# Changing a nanobody against a bacterial T9SS sorting domain protein

The target is a bacterial T9SS type A sorting domain-containing protein.

Target sequence: MTYQFVPYACDSTWMITSTREIDKEKVKIYPNPTNEMVHIDGINTDVEYQLYSLSSQIIKQGTTTNKAIDLENAGFFILKVKVDGKWIIKSVVKIE

Starting nanobody, numbered sequentially along the chain: QVQLQESGGGLVQPGGSLRLSCAASGRISSHNPMSWFRQAPGKEREFVAVADSGYGITFYADSVQGRFTVSRDDAKNTVYLQMNSLKPEDTAVYYCAIVDFESEEDFSHYWGQGTQVTVSS

The two are predicted to dock like this:
């Protein structure tokens, strides 16, 4: 006779249906490179983002509009987007 | 934790060429950007070039576009900078850097110690 596992349950507000299993592969940034804006596929609503230079300086941050971000200037950037409570990090490039 | 070691610097005449190498130790991904920066005496460090092998993306500062080529050998965790048509203005300490996406929530920056490039007759 094997024993049974009891599911983790802390209180009535914690549920197995949490979104912690989001697949990073499903979140795509395109076009990359871009000559205008980058768009985020794999999200249902606009999300928080942070845009960094290669030297780790924050360039801008906010919430996307129409699931897109204006990079403003040509360059190579690090983009963090917050999806279902977790940050996802991507390289993005804007060309002229 | 990543450690970076640059090599290949030296003295070269204007119009000459050098190839810099930067070997990384530790775990890195083809999606971790590896980049070159440089710092001339009395100036701030400036971006030179970057490569991201996962997307096949390279990007260059305007001052080096067409003269410098960045490339990676991911099997050796090494990034290269081929510098052609060198000018006295390219004289600087060249630094290798990597952005490590180790965590889902954040990233880290690592820098090498630098290699001197001097372009002079």
């Amino acid at each position: 006779m094997t024993y049974q596992f009891v599911p983790y349950a802390c209180d009535s507000t914690w549920m197995i249906t949490s979104t912690r299993e989001i697949d990073k592969e499903k979140v795509k940034i395109y076009p990359n490179p871009t000559n205008e804006m980058v768009h985020i596929d794999g999200i249902n609503t606009d999300v928080e983002y942070q845009l960094y230079s290669l030297s780790s300086q924050i360039i801008k941050q906010g919430t996307t509009t129409n699931k897109a971000i204006d990079l403003e200037n040509a360059g190579f950037f690090i983009l963090k987007v917050k999806v279902d409570g977790k940050w996802i990090i991507k390289s993005v490039v804007k060309i002229e | 934790q990543v450690q970076l070691q640059e090599s290949g610097g030296g003295l070269v005449q204007p119009g000459g060429s050098l190839r810099l190498s930067c070997a990384a130790s530790g775990r890195i991904s083809s999606h971790n950007p590896m980049s070159w920066f440089r710092q001339a005496p009395g100036k701030e460090r400036e971006f030179v070039a970057v490569a991201d092998s996962g997307y096949g993306i390279t990007f260059y500062a305007d001052s080096v576009q067409g003269r410098f080529t960045v490339s990676r050998d991911d099997a050796k965790n090494t990034v290269y900078l081929q510098m052609n048509s060198l000018k006295p203005e390219d004289t600087a300490v060249y630094y290798c850097a990597i952005v490590d996406f180790e965590s889902e929530e954040d990233f880290s920056h690592y820098w090498g110690q630098g290699t001197q490039v001097t372009v002079s007759s």

All structures and binding effects here are computed estimates that would need confirming by experiment.

## Trial 1: I57→P

With I57→P in CDR2, predicted binding is weaker than for the starting design, our first reference. The isoleucine rests against the target's F76 and V93, whereas proline keeps no lasting contact, and the nanobody settles into a different position. Proline's short ring and restricted backbone probably leave it unable to cover this hydrophobic patch.

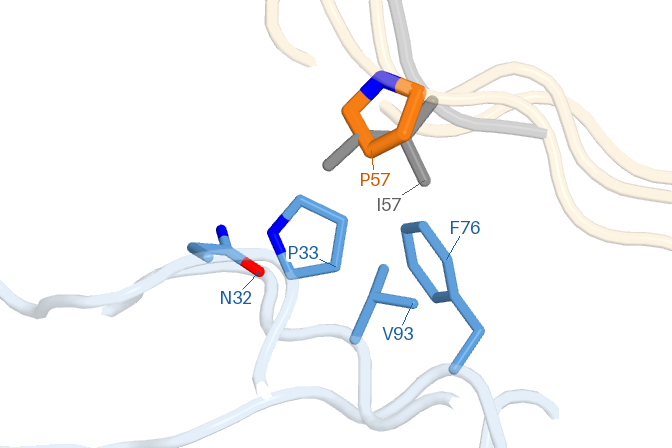
I57→P near the target's N32, P33, F76 and V93, with the old side chain in gray, the new one in orange and target residues in blue. Only one of the repeated predictions is pictured each time, with dashes for its possible hydrogen bonds; the text follows the consensus of the predictions, so the two can differ.

## Trial 2: F59→L

The CDR2 change F59→L ranks about level with the reference and is not kept. Leucine still lies against the target's G75 and F76, and trades V93 for Y3. Elsewhere, binder H109 loses its hydrogen bond to target S56. A smaller hydrophobic side chain seems to serve about as well as the ring.

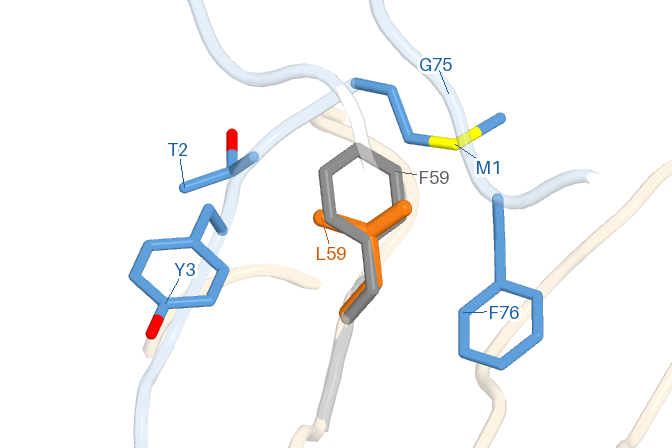
F59→L with the target's Y3, G75 and F76, the old binder overlaid on the new pose.

## Trial 3: P33→I and F107→W

Together, P33→I in CDR1 and F107→W in CDR3 leave predicted binding essentially unchanged, so the reference stays. Isoleucine extends the proline's contact with target F76 to L54 and I78. Tryptophan keeps the phenylalanine's hold on the target's Y52, I78, K80 and I89, and adds a hydrogen bond to S56.

The losses, which may offset these gains, include binder F37's contact with target L54 and the salt bridge from binder D106 to target K80.

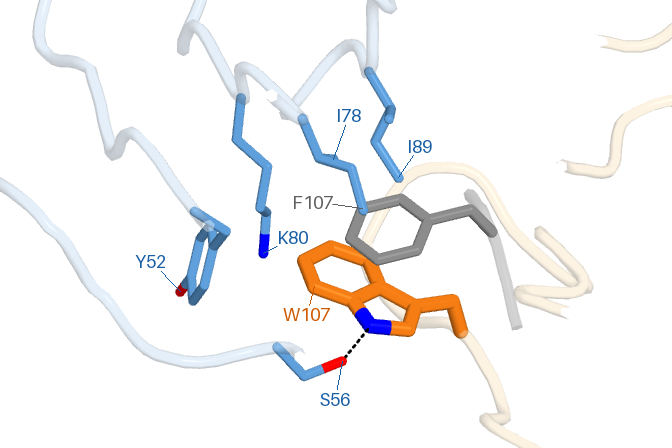
F107→W among the target's Y52, S56, I78, K80 and I89.

## Trial 4: V50→I

V50→I in CDR2 underperforms in silico. The valine nestles against the target's L54 and F76, but the isoleucine variant cannot be placed on the target with confidence. There are no reliable new contacts to read, though the site may be too snug for even one more carbon.

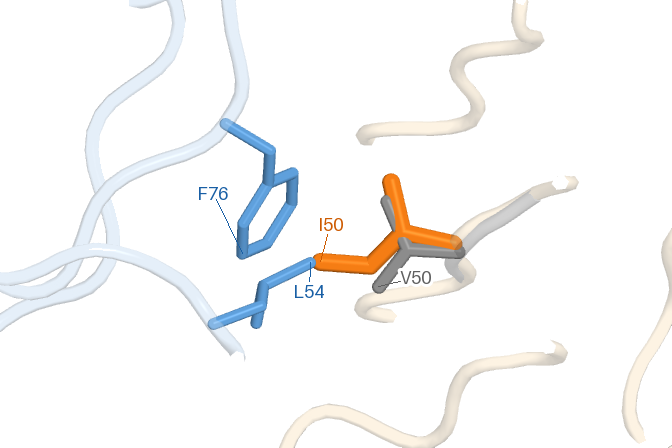
V50→I beside the target's L54 and F76, the variant overlaid on the earlier design's pose.

## Trial 5: I57→R and F101→L

The design carrying I57→R and F101→L is expected to be a stronger binder, and it becomes the reference. Arginine preserves the contacts with target F76 and V93 while adding hydrogen bonds to N32 and S91. Its long stem can cover a hydrophobic surface while its tip reaches polar partners.

In CDR3, leucine keeps target I78 but gives up I89 and K90. Binder W111 now meets target S55, while binder D52 and H109 lose their hydrogen bonds to target S91 and S56, respectively. The arginine is a tempting explanation, but neither change is tested alone.

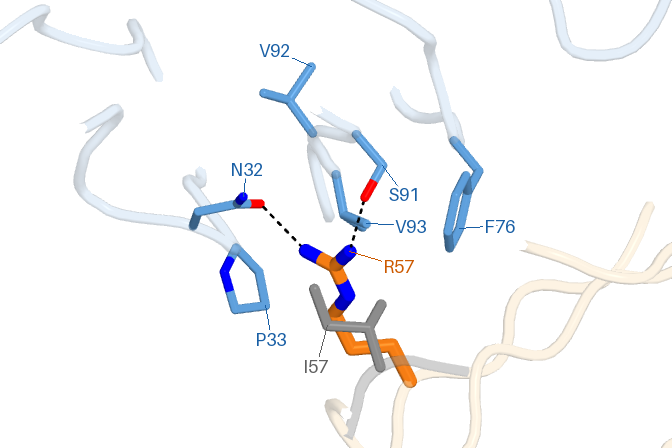
I57→R with the target's N32, F76, S91 and V93.

## Trial 6: S35→K

Predicted binding is much weaker with S35→K in CDR1. The serine only grazes target L54, and with lysine no dependable bound arrangement emerges. A long, charged side chain plausibly has no room beside that leucine, so a residue that makes little contact may still need to be small.

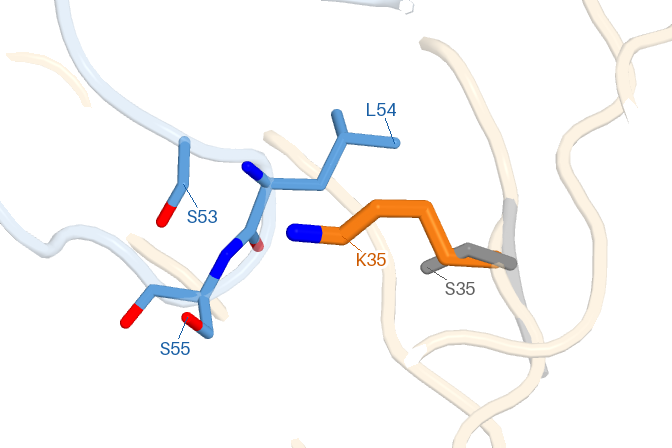
S35→K near the target's S53, L54 and S55, the variant overlaid on the earlier design's pose.

## Trial 7: F59→H and V99→K

Combining F59→H with V99→K in CDR3 gives a design that ranks far lower. Histidine retains the target's G75 and F76 but loses A74. Lysine abandons the valine's partner, target I78, to lie along L54 and hydrogen-bond with the L54 backbone and S56.

The nanobody moves, and its P33 and F37 both lose target L54. The new hydrogen bonds probably cannot repay the disruption from putting two polar residues on a hydrophobic surface, though the blame cannot be divided between them.

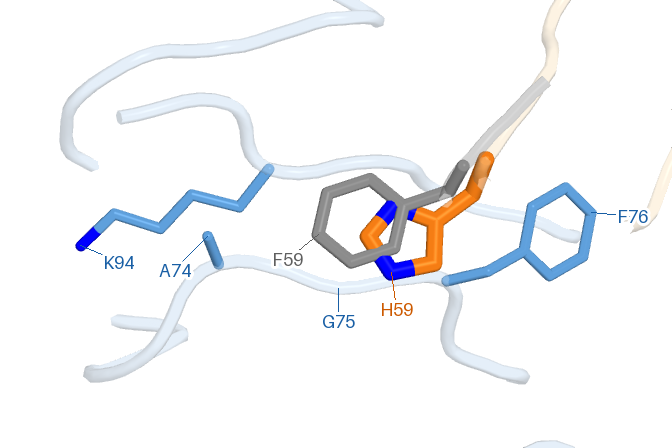
F59→H beside the target's A74, G75 and F76.

## Trial 8: V99→T and L101→F

V99→T paired with L101→F underperforms the reference in silico. Threonine still touches target I78, and the restored phenylalanine reaches I89 as well as I78. Binder E105 gains contacts with target K80 and W87, but binder P33 loses target L54 and W111 loses target S55.

The contacts give no clear explanation. Threonine's hydroxyl may suit I78 less well than valine's methyl, or leucine may be the better fit at 101.

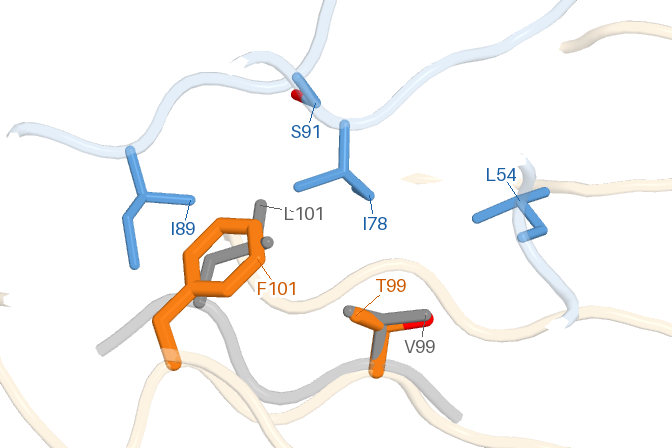
L101→F and V99→T with the target's L54, I78, I89 and S91.

## Trial 9: F59→L

Tried on the current reference, F59→L again makes no appreciable difference to predicted binding and is set aside. Phenylalanine here touches the target's A74, G75 and F76, while leucine touches G75 and V93. Together with trial 2, this suggests that position 59 tolerates some variety in hydrophobic shape.

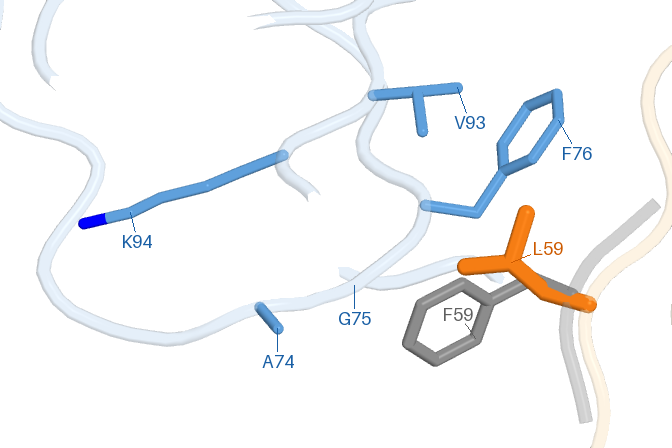
F59→L near the target's A74, G75, F76 and V93.

## Trial 10: D106→Y

The CDR3 variant D106→Y is expected to be a weaker binder. Aspartate forms a salt bridge with target K80, whereas tyrosine merely brushes K80 and I89. Neighboring binder E105 gains a backbone hydrogen bond to K80 but leaves target K86. The likely cost is giving up a charge pair for a ring that finds little to rest on.

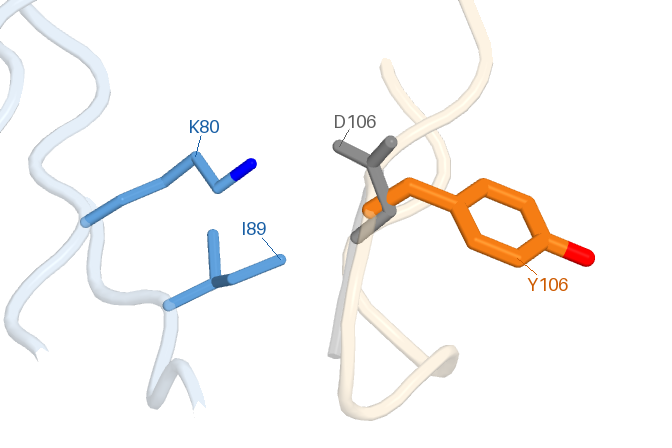
D106→Y beside the target's K80 and I89.

## Trial 11: H109→Q

H109→Q in CDR3 outperforms the reference in silico and takes its place. Glutamine keeps the hydrogen bond to the backbone of target L54 and the contact with S55. It lies less closely against L54 and S56, but restores the hydrogen bond to S56 that was lost in trial 5.

This change stands alone, so it earns the credit. A flexible amide that both donates and accepts hydrogen bonds probably fits this loop better than a rigid ring.

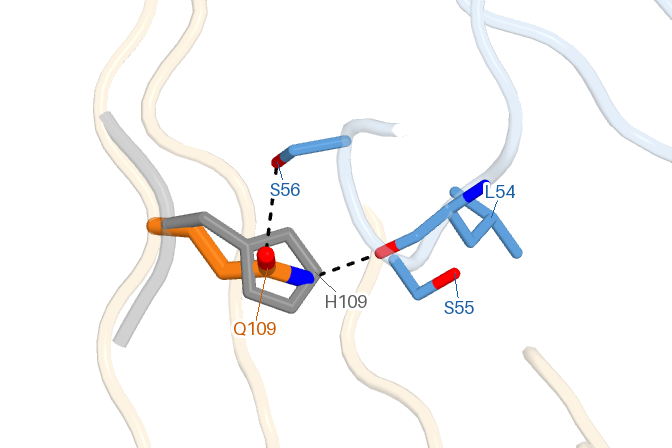
H109→Q along the target's L54, S55 and S56.

## Trial 12: D52→N and L101→E

With D52→N in CDR2 and L101→E, predicted binding is far weaker. Asparagine touches target F76 just as aspartate does. Glutamate, however, loses the leucine's contact with target I78 and its backbone hydrogen bond to K24, barely reaching K24 and I89.

Binder R57 also loses its hydrogen bonds to target N32 and S91. A charge beside I78 may be costly, and so may removing the negative charge near R57.

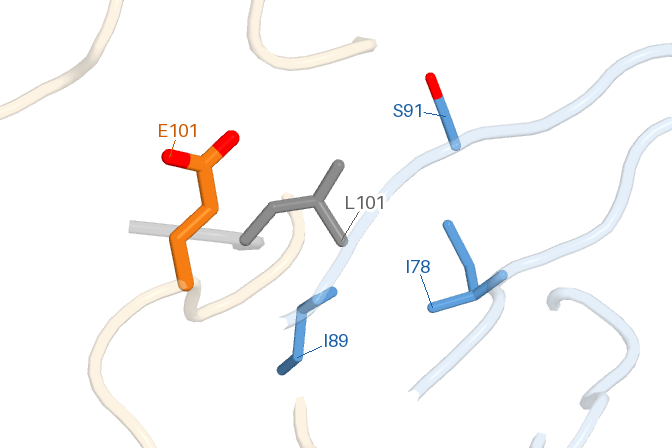
L101→E near the target's I78, I89 and S91.

## Trial 13: D106→M and Q109→E

D106→M together with Q109→E ranks lower than the reference. Methionine replaces the salt bridge to target K80 with only glancing contact at K80 and I89. Glutamate keeps target S55 and the hydrogen bond to S56, but loses the bond to the L54 backbone, perhaps because it lacks glutamine's donor group. Either loss could account for the result.

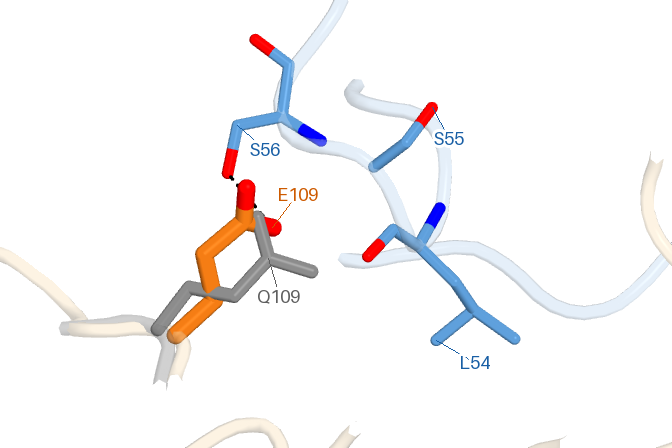
Q109→E along the target's L54, S55 and S56.

## Trial 14: D52→W and L101→Y

The pair D52→W and L101→Y is expected to bind more weakly. Both rings touch more of the target: tryptophan spreads from F76 to S91 and V93, while tyrosine keeps I78, adds I89 and hydrogen-bonds to S91.

Yet position 101 loses its backbone bond to target K24, and binder R57 gives up its earlier bonds to target N32 and S91, gaining one to the N32 backbone. The bulky newcomers may be crowding the arginine out of place.

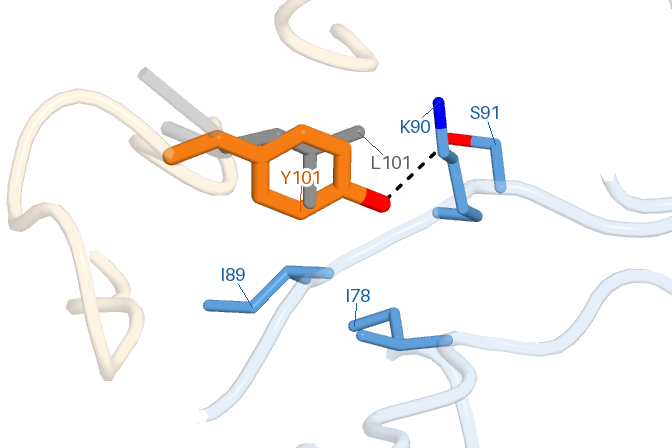
L101→Y with the target's I78, I89, K90 and S91.

## Trial 15: P33→L and D52→E

Predicted binding is stronger with P33→L and D52→E, and both are carried into a new reference. Leucine keeps target F76 but lets go of L54. Glutamate also stays against F76 and adds a hydrogen bond to target S91, while binder F59 regains target V93.

Glutamate's extra length may let it reach S91 alongside R57 without sacrificing the negative charge, although the leucine's share of the gain is unknown.

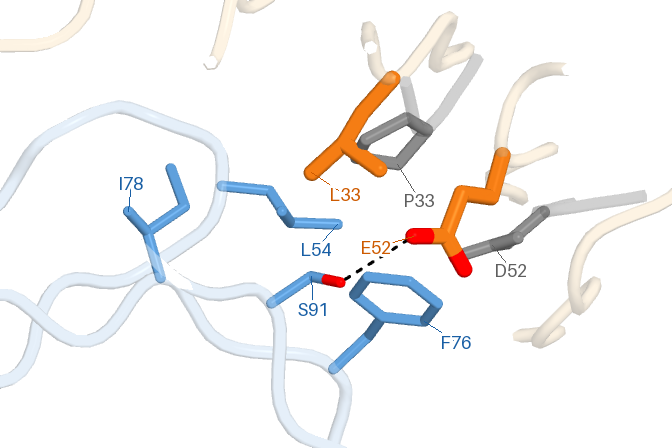
P33→L and D52→E with the target's L54, F76, I78 and S91.

## Trial 16: D106→M

On its own, D106→M ranks lower. Methionine again only skims the target's K80 and I89, the salt bridge disappears, and binder E105 loses target K86. Every replacement of D106 has come with weaker predicted binding, which points to the value of an acid here, even though trial 3 lost the bridge with no net penalty.

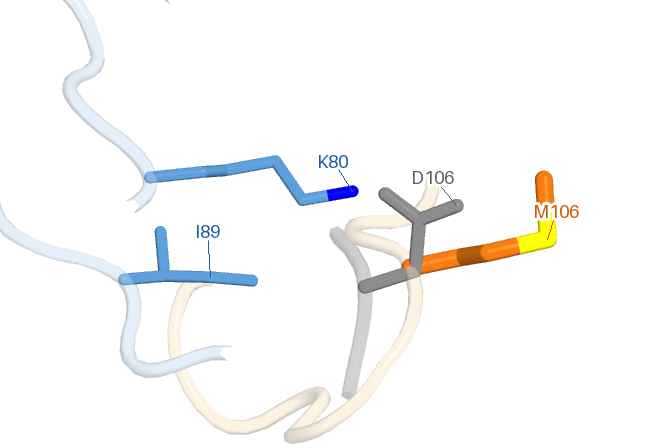
D106→M beside the target's K80 and I89.

## Trial 17: E52→T and R57→F

E52→T combined with R57→F underperforms in silico, leaving the reference in place. Threonine keeps target F76 but loses the hydrogen bond to S91. Phenylalanine covers the target's P33, F76 and V93, but cannot make arginine's bonds to N32 and S91, and the nanobody sits differently. Extra hydrophobic contact apparently does not make up for these polar links.

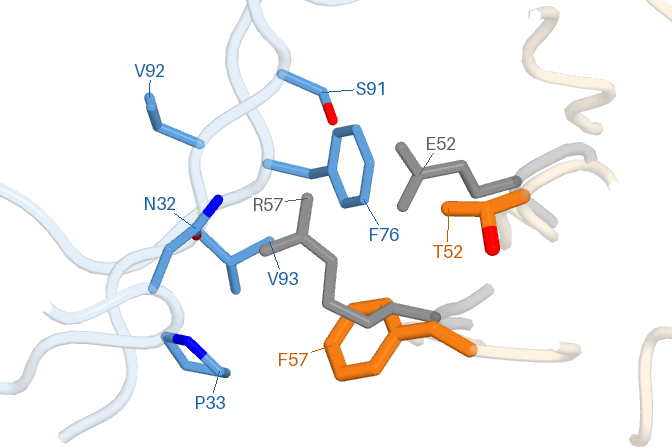
R57→F and E52→T with the target's N32, P33, F76, S91 and V93.

## The final design

The best design is the one from trial 15, carrying P33→L, D52→E, I57→R, F101→L and H109→Q. It ranks far higher than the start, and its interface is predicted with confidence.

Final sequence: QVQLQESGGGLVQPGGSLRLSCAASGRISSHNLMSWFRQAPGKEREFVAVAESGYGRTFYADSVQGRFTVSRDDAKNTVYLQMNSLKPEDTAVYYCAIVDLESEEDFSQYWGQGTQVTVSS

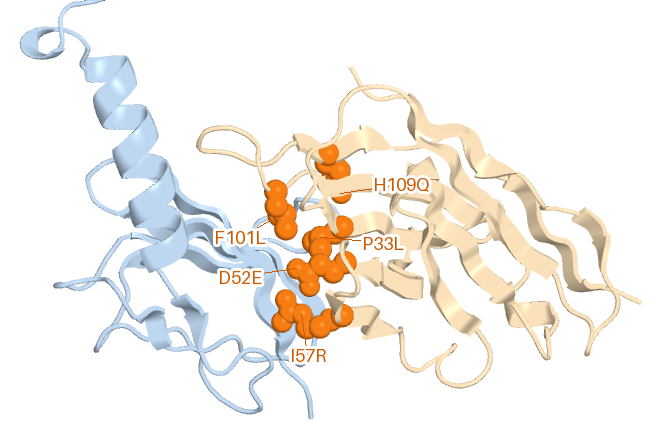
The whole final complex, with the target in pale blue, the binder in pale orange and side chains that differ from the start as orange spheres.

## What this target wants from a binder

The predictions favor hydrophobic cover for the target's L54, F76 and I78. Binder F37, F47 and V50 gather around L54, while L33, V50 and F59 meet F76. Binder V99, L101 and F107 cover I78, with F107 also reaching target Y52 and I89. Position 59 accepts leucine as well as phenylalanine.

Around that core, they favor flexible polar side chains. Binder R57 and E52 hydrogen-bond to target S91, with R57 also reaching N32, though each arrived with a second change. The clearest single gain is glutamine at 109, bonding to target S56 and the L54 backbone. Acids in CDR3 pair with the target's lysines: E102 with K24, E105 with K86 and, best supported by the trials, D106 with K80.

The predictions argue against proline at 57, isoleucine at 50, lysine at 35 and loss of the acid at 106. Paired changes also caution against polar or charged residues at 99, an acid at 101, and bulky rings at 52 and 101 together. Touching more of the target is not enough if it displaces well-matched contacts already in place.